# An antibody against the tryptophan loop of a peptidase S24-like protein

A tryptophan flanked by glutamates sits in a loop of the target, a peptidase S24-like protein from Lachnospiraceae. It offers an antibody Fv a broad aromatic surface in acidic surroundings. All structures and binding effects described here come from computation, and none has been measured.

Target: MDKVLEYTRLLEKSSDYRMGEVIPINVIRERKVYYEAVSAGNGSFLDSEDYEMYSSADIPEKADFGVYISGDSMEPLYHNRELIWIEQTEWLENGEIGIFYFDGNAYVKKFQNNRRGAYLVSLNKDYPPIPITESCSFKIFGRVLS

Starting Fv: VH: QVQLQQSGPELVRPGASVKMSCKASGYTFTDYYMHWVKQRPGQALEWIGMINPDEGVVTLNQKFRGKATLNVDKSSNTAYMQLSSLTSEDSAVYYCARLSSSEAYWGQGTTLTVSS VL: DIQMTQSPASLSASVGETVTITCRASENIDNLVTWYQQKQGKSPQLLVYNAAKLAEGVPSRFSGSGSGTQFSLKINSLQPEDFGGYFCQHLKQFSATFGGGTKLEVK

Structure prediction before any mutation:
Amino acid sequence: MDKVLEYTRLLEKSSDYRMGEVIPINVIRERKVYYEAVSAGNGSFLDSEDYEMYSSADIPEKADFGVYISGDSMEPLYHNRELIWIEQTEWLENGEIGIFYFDGNAYVKKFQNNRRGAYLVSLNKDYPPIPITESCSFKIFGRVLS
Amino acid sequence: QVQLQQSGPELVRPGASVKMSCKASGYTFTDYYMHWVKQRPGQALEWIGMINPDEGVVTLNQKFRGKATLNVDKSSNTAYMQLSSLTSEDSAVYYCARLSSSEAYWGQGTTLTVSS
Amino acid sequence: DIQMTQSPASLSASVGETVTITCRASENIDNLVTWYQQKQGKSPQLLVYNAAKLAEGVPSRFSGSGSGTQFSLKINSLQPEDFGGYFCQHLKQFSATFGGGTKLEVK
């Protein structure tokens, strides 16, 4: 991919800039984008070789990597094959959407903390909530950036 | 602009209770956990716990169980912490904070002095 | 529970010197460490997040590094306003852990 052409296209998206102003150079970022959310055999999400390098000025500053959504558990908000950006973290606010390691796989779910406890919730109502307890052996990989 | 405004200093006797407040502004109060942190003079910060303001769900550090009680008032965007059975070990500055992996907003602190 | 062990507890240095403060986690925490500055009588101020990312408005003479269990905050060419307290933090779901702190004093 020609990075000069990509940079030019990104500047054109900023058509509201006035002539004669000091315009900051848009930062073009490059990140790994994984073709699907998979876990390596040792429980590490980022050991997969099944990714592409993706370059764009539209990549959020906080993004550490991207993932293509697989399946329909986060419908109607996220669609199958949609590209989402992830900030690596072990912390989620109530109602935030994250990517989690569970039972050998990575999943995208909503974190919910209510009076009954803490849960991982699919936006698609056909999928039951997963309770988070002190005995659970799963990991938060990151927060989905909107 | 996120701001956390804490209540003023407290001077209390051992055995009493005290209630301090943290008023939040500049963001949607119910969207973020509120944390409480203790700092004795010249010592490290110590996490007390946090509260989900939306439903009032509390997570406490085990060391503060029975000592600290966390509450919120959603209508005034205010978090509260009550400390009970005060001893000289409770003399400290207490902070409220909104913490994430990439952002941190701290109140100015409330100084508590427990003196005979 | 994760523990954060910070060293040194106290450090004396002169304006213009370069100093390094370290923080060790009791287990792998990837790059998930935050560094704060705390001036006497003030609340903490964010310096570095995710081990190496500078917070907005933080001078470039501050830098963070490390991953896994070993982390460092480096201050190049100390300025008079840099003297004060420094500490690391790890934020995990349902807990926060702070390092013991470093008091950076003028020599």

Numbering runs sequentially along each chain, without an antibody numbering scheme. At the start, heavy-chain Y33, H35 and M50 and light-chain L91 and Q93 surround that tryptophan, target W91. Each variant is compared with the parent, the best design so far.

## CDR-H2 and CDR-L3

Heavy-chain E55->S + light-chain Q93->T is predicted to be very harmful, and no reliable complex emerges. In the parent, heavy-chain E55 rests against target N114 and hydrogen-bonds to the backbone of target R115. Light-chain Q93 lies against target W91, F111 and I140 and hydrogen-bonds to the backbone at target E90 and L92. Both replacements are shorter, so lost reach is a plausible cause.

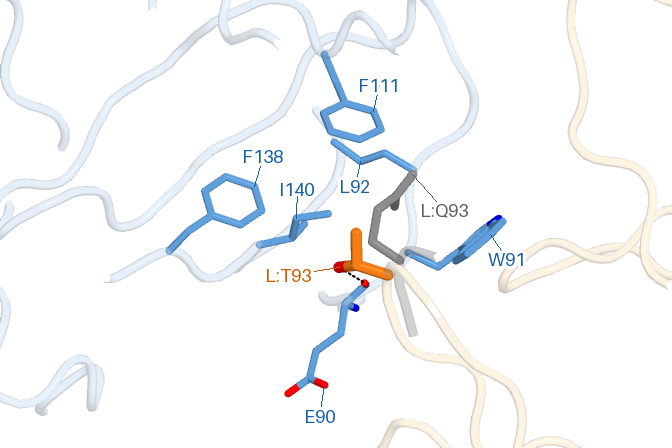
Light-chain Q93->T near target E90, W91, L92, F111 and I140, with the old side chain gray, the new one orange and target residues blue. These views use one predicted model apiece and draw its polar contacts as dashes; the text counts only contacts that most of the models share.

Heavy-chain E55->S + light-chain F94->P also ranks far lower, with no dependable placement. Light-chain F94 normally covers target F111 and A118. Proline would remove that aromatic surface and constrain the loop, although the shared serine substitution could be responsible instead.

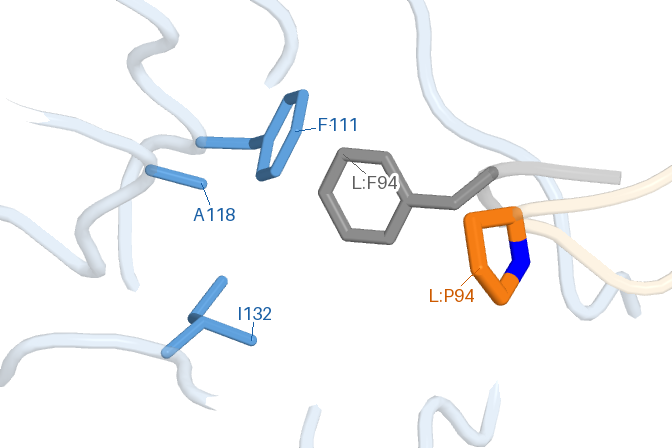
Light-chain F94->P near target F111, A118 and I132, with the variant laid onto the parent's pose.

With heavy-chain E103->D + light-chain L91->F, computed binding drops sharply and the pose becomes uncertain. Heavy-chain E103 only grazes target K62, whereas light-chain L91 sits against target W91. Crowding by the rigid phenyl ring is one possible explanation.

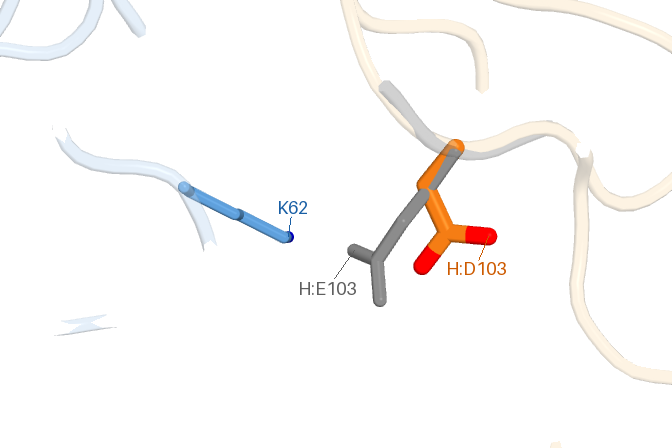
Heavy-chain E103->D beside target K62, with the variant laid onto the parent's pose.

## Around target Q88 to E93

Heavy-chain Y32->R + light-chain K92->R is predicted to be helpful and becomes the parent. The heavy-chain arginine lies against target E93, as the tyrosine did. Light-chain K92 scarcely reached target E90 and W91, but arginine settles against target E90 and forms a salt bridge. Elsewhere, light-chain D30 gains contact with target Q88, and light-chain K53 loses its salt bridge to target D64. Arginine's broad, positive tip suits an acidic loop, though the two substitutions cannot be credited separately.

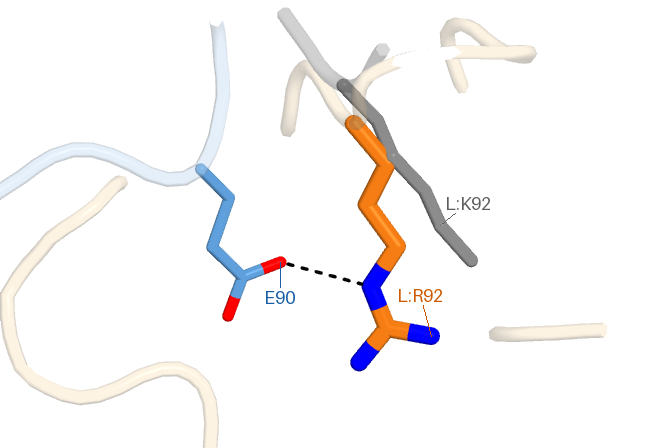
Light-chain K92->R beside target E90.

Light-chain L32->G + R92->F is expected to be a much weaker binder, and its position on the target is unresolved. Glycine removes the side chain that lies along target Q88, T89 and E90, while phenylalanine cannot form the salt bridge to target E90. Either loss could matter.

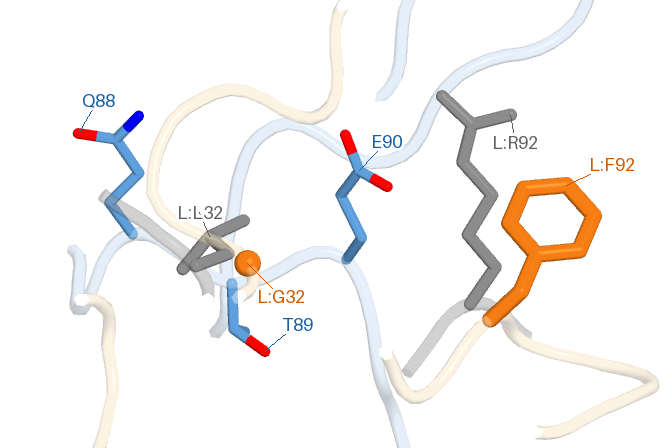
Light-chain L32->G + R92->F near target Q88, T89 and E90.

Heavy-chain E55->W + S100->M is expected to hurt badly, giving no trustworthy pose. Tryptophan lacks the carboxylate with which heavy-chain E55 can accept a hydrogen bond from the backbone of target R115. Methionine adds bulk where heavy-chain S100 just brushes target W91.

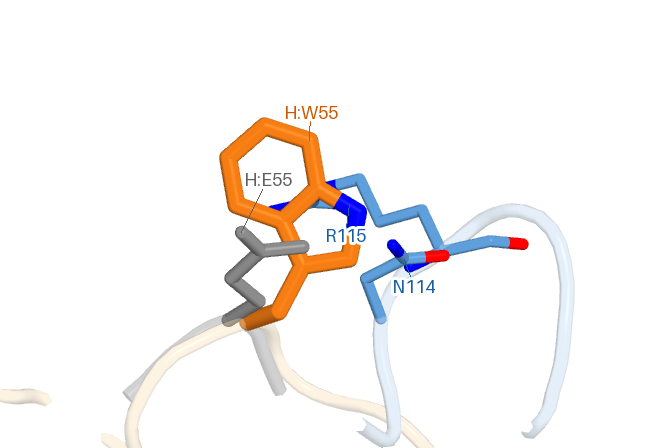
Heavy-chain E55->W near target N114 and R115, with the variant laid onto the parent's pose.

Light-chain D30->I + L32->F is predicted to be harmless but no improvement, so the parent stays. Phenylalanine covers target Q88, T89 and E90 just as leucine does. Isoleucine gives up the aspartate's hydrogen bond to target Q88 and salt bridge to target K139, but also removes a negative charge near target E90. Light-chain K53 regains target D64 and heavy-chain N52 gains contact with target N94, while light-chain R92 fits less closely against target E90. These gains and losses may cancel.

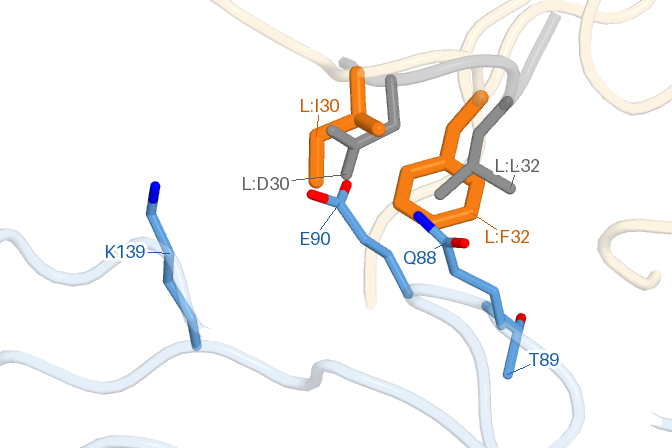
Light-chain D30->I + L32->F near target Q88, T89, E90 and K139.

Heavy-chain S102->Y + light-chain L32->Q ranks far lower and yields no credible complex. Heavy-chain S102 only skims target E87, and there may be no room for a ring. Glutamine makes light-chain position 32 polar, where nonpolar leucine and phenylalanine have both fitted along target Q88 to E90.

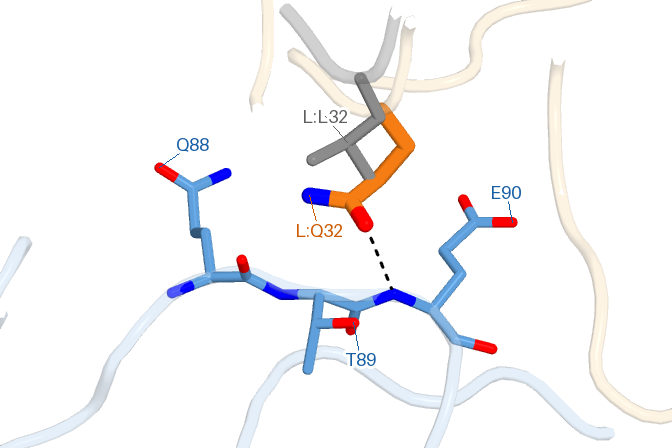
Light-chain L32->Q near target Q88, T89 and E90.

## CDR-H3 and the surrounding loops

Computed binding goes up with heavy-chain L99->Y + light-chain S95->L, and both substitutions are carried forward. Heavy-chain L99 makes only glancing contact with target W91 and E93 in the parent, whereas tyrosine sits against the tryptophan. Heavy-chain Y33, H35 and M50 lose their packing on that ring, while heavy-chain N52 gains contact with target N94 and heavy-chain S101 hydrogen-bonds to target E87.

A direct aromatic partner may suit the tryptophan better than the earlier arrangement. Light-chain position 95 has no lasting target contact before or after, but an indirect contribution remains possible.

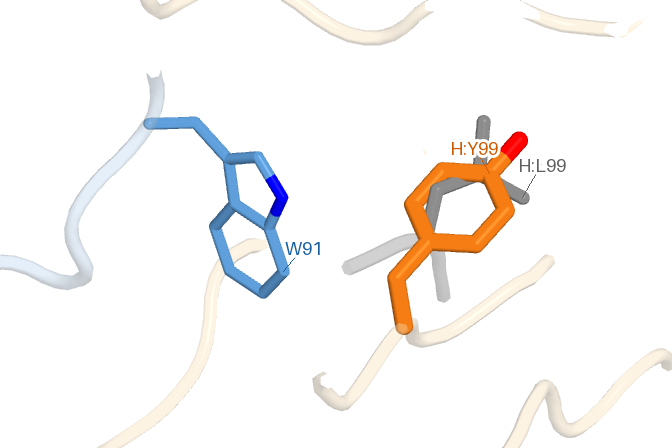
Heavy-chain L99->Y beside target W91.

Heavy-chain S101->E + light-chain L91->M is predicted to be strongly harmful, although the complex still has a defined pose. Glutamate trades the serine's hydrogen bond to target E87 for one to target T89 and presses against both residues, bringing like charges together. Methionine keeps the leucine's contact with target W91. Farther away, heavy-chain E55 loses a backbone hydrogen bond to target R115, and light-chain Q93 and F94 lose packing on target L92 and F111, respectively. The spread of these losses suggests that the whole fit shifts.

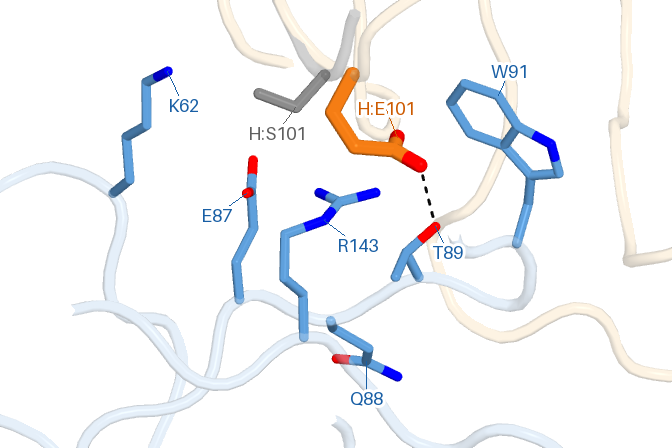
Heavy-chain S101->E among target K62, E87, Q88, T89, W91 and R143.

Heavy-chain E55->G + light-chain K53->D is expected to hurt severely, and no reliable pose is found. Glycine removes the side chain that meets target N114 and R115. Aspartate puts a negative charge where light-chain K53 pairs with target D64. That salt bridge has been lost before in an improved variant, so repulsion or the missing glutamate seems a likelier cause than its absence alone.

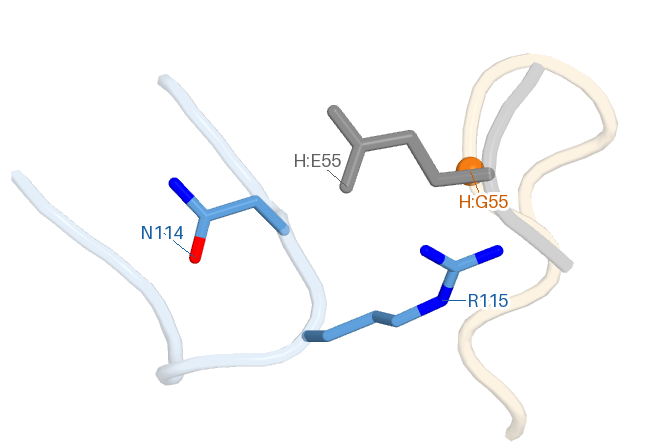
Heavy-chain E55->G near target N114 and R115, with the variant laid onto the parent's pose.

For heavy-chain R32->F + S101->M, computed binding goes down steeply and the placement is uncertain. Phenylalanine removes the positive charge beside target E93, although the starting design accommodates a ring there. Methionine cannot replace the serine's hydrogen bond to target E87. Together with the glutamate variant, this suggests that heavy-chain position 101 prefers a small side chain.

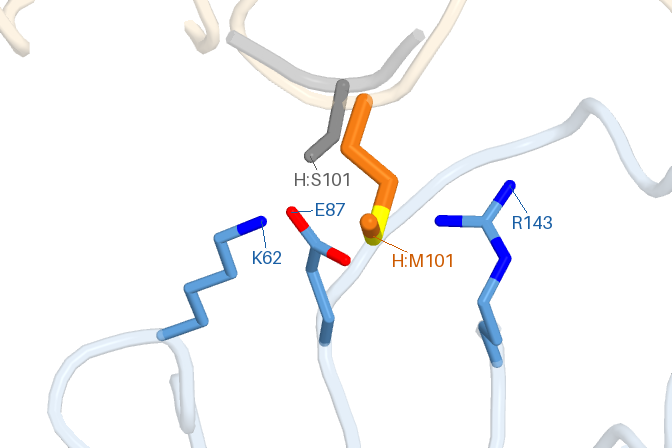
Heavy-chain S101->M near target K62, E87 and R143.

## The two flanks of target W91

Heavy-chain N52->Q + light-chain H90->R ranks higher and becomes the parent. Glutamine stays against target N94 but loses the asparagine's hydrogen bond to the backbone of target N113. Arginine turns the histidine's hydrogen bond to target E90 into a salt bridge, while light-chain R92 gives up its own bridge to that residue.

Light-chain D30 no longer sits close to the like charge of target E90 and loses its hydrogen bond to target Q88. Light-chain N50 now bonds to the backbone of target Q88, and heavy-chain E55 gains packing on target R115. Better charge pairing may explain the gain, but neither substitution is tested alone.

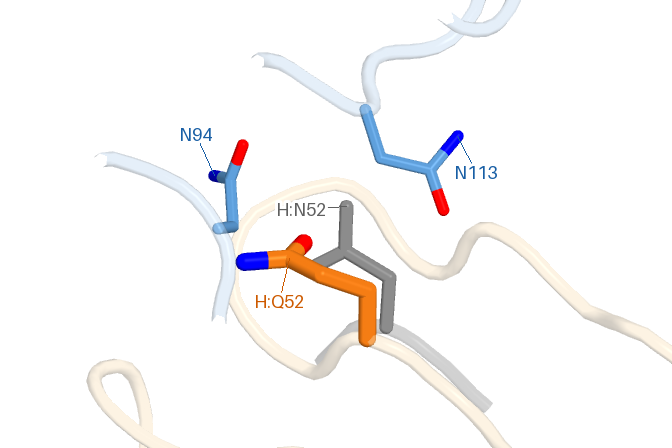
Heavy-chain N52->Q near target N94 and N113, with the old binder laid onto the new pose.

Heavy-chain Y33->R + light-chain L32->Y is expected to be a far weaker binder, with no convincing pose. Heavy-chain Y33 rests on target E93, bonds to it through the backbone, and also hydrogen-bonds to target N113. Arginine may not reproduce that geometry, despite its suitable charge. At light-chain position 32, tyrosine differs from the tolerated phenylalanine only by a hydroxyl, which could be unwelcome along target Q88 to E90.

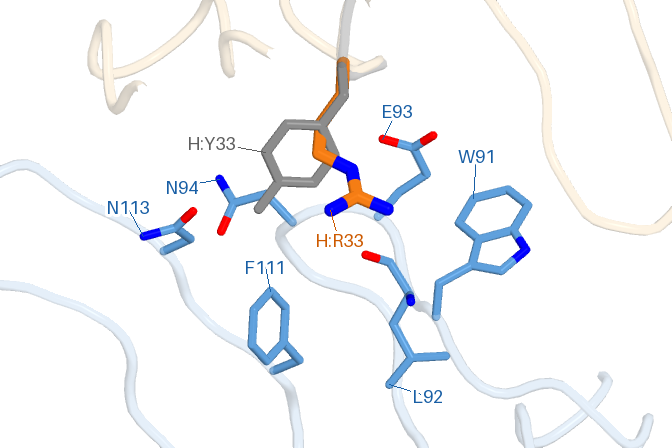
Heavy-chain Y33->R near target W91, E93, N94 and N113, with the variant laid onto the parent's pose.

Light-chain N50->I + F94->M is predicted to be very harmful and leaves the complex unresolved. Isoleucine's side chain cannot hydrogen-bond to the backbone of target Q88. Methionine is hydrophobic but, like proline earlier, lacks the flat ring that light-chain F94 sets against target F111.

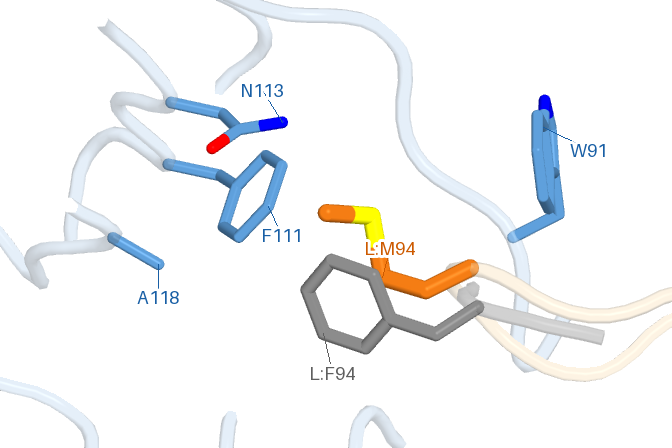
Light-chain F94->M near target W91, F111, N113 and A118.

Heavy-chain Y33->L + S100->M ranks far lower, again without a dependable pose. Leucine lacks both the ring and the hydroxyl of the tyrosine that spans target E93 and N113. The methionine, next to target W91, also appears in an earlier low-ranking variant, so either substitution could be the cause.

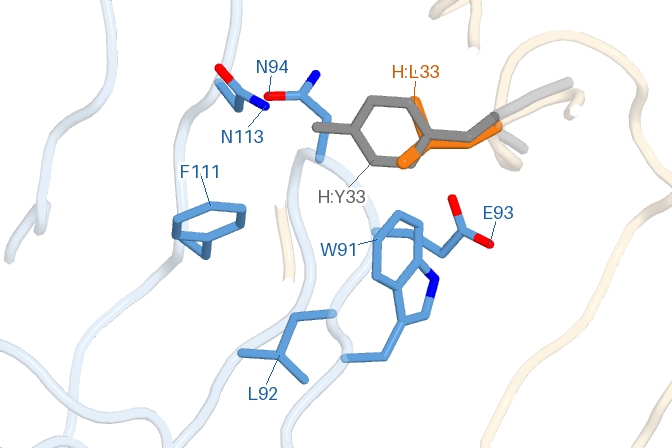
Heavy-chain Y33->L near target W91, E93, N94 and N113.

## What this site asks of a binder

The best design carries heavy-chain Y32->R + N52->Q + L99->Y and light-chain H90->R + K92->R + S95->L. It is expected to be a much stronger binder than the starting Fv, and its interface is modelled with confidence.

Final Fv: VH: QVQLQQSGPELVRPGASVKMSCKASGYTFTDRYMHWVKQRPGQALEWIGMIQPDEGVVTLNQKFRGKATLNVDKSSNTAYMQLSSLTSEDSAVYYCARYSSSEAYWGQGTTLTVSS VL: DIQMTQSPASLSASVGETVTITCRASENIDNLVTWYQQKQGKSPQLLVYNAAKLAEGVPSRFSGSGSGTQFSLKINSLQPEDFGGYFCQRLRQFLATFGGGTKLEVK

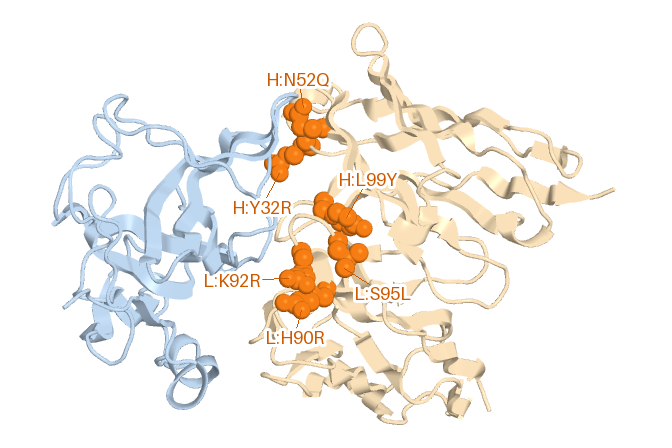
The whole final complex, with the target pale blue, the binder pale orange and side chains that differ from the start shown as orange spheres.

The predictions favor enclosing target W91 with an aromatic residue at heavy-chain 99, leucine at light-chain 91 and glutamine at light-chain 93, which also bonds to the loop's backbone. They favor positive charge by the neighboring glutamates, with arginines at light-chain 90 and 92 near target E90 and at heavy-chain 32 against target E93.

Around that center, they favor keeping heavy-chain Y33 for target E93 and N113, heavy-chain E55 for target N114 and R115, and light-chain F94 for target F111. Light-chain 32 appears to need a sizable nonpolar side chain, either leucine or phenylalanine, along target Q88 to E90. Light-chain N50 and K53 supply polar contacts to target Q88 and D64.

The predictions argue against enlarging the serines at heavy-chain 100 to 102, placing acids against target E87 or D64, and shortening the side chains that reach the target's backbone. Because every variant changes two positions, these preferences for individual residues remain inferences.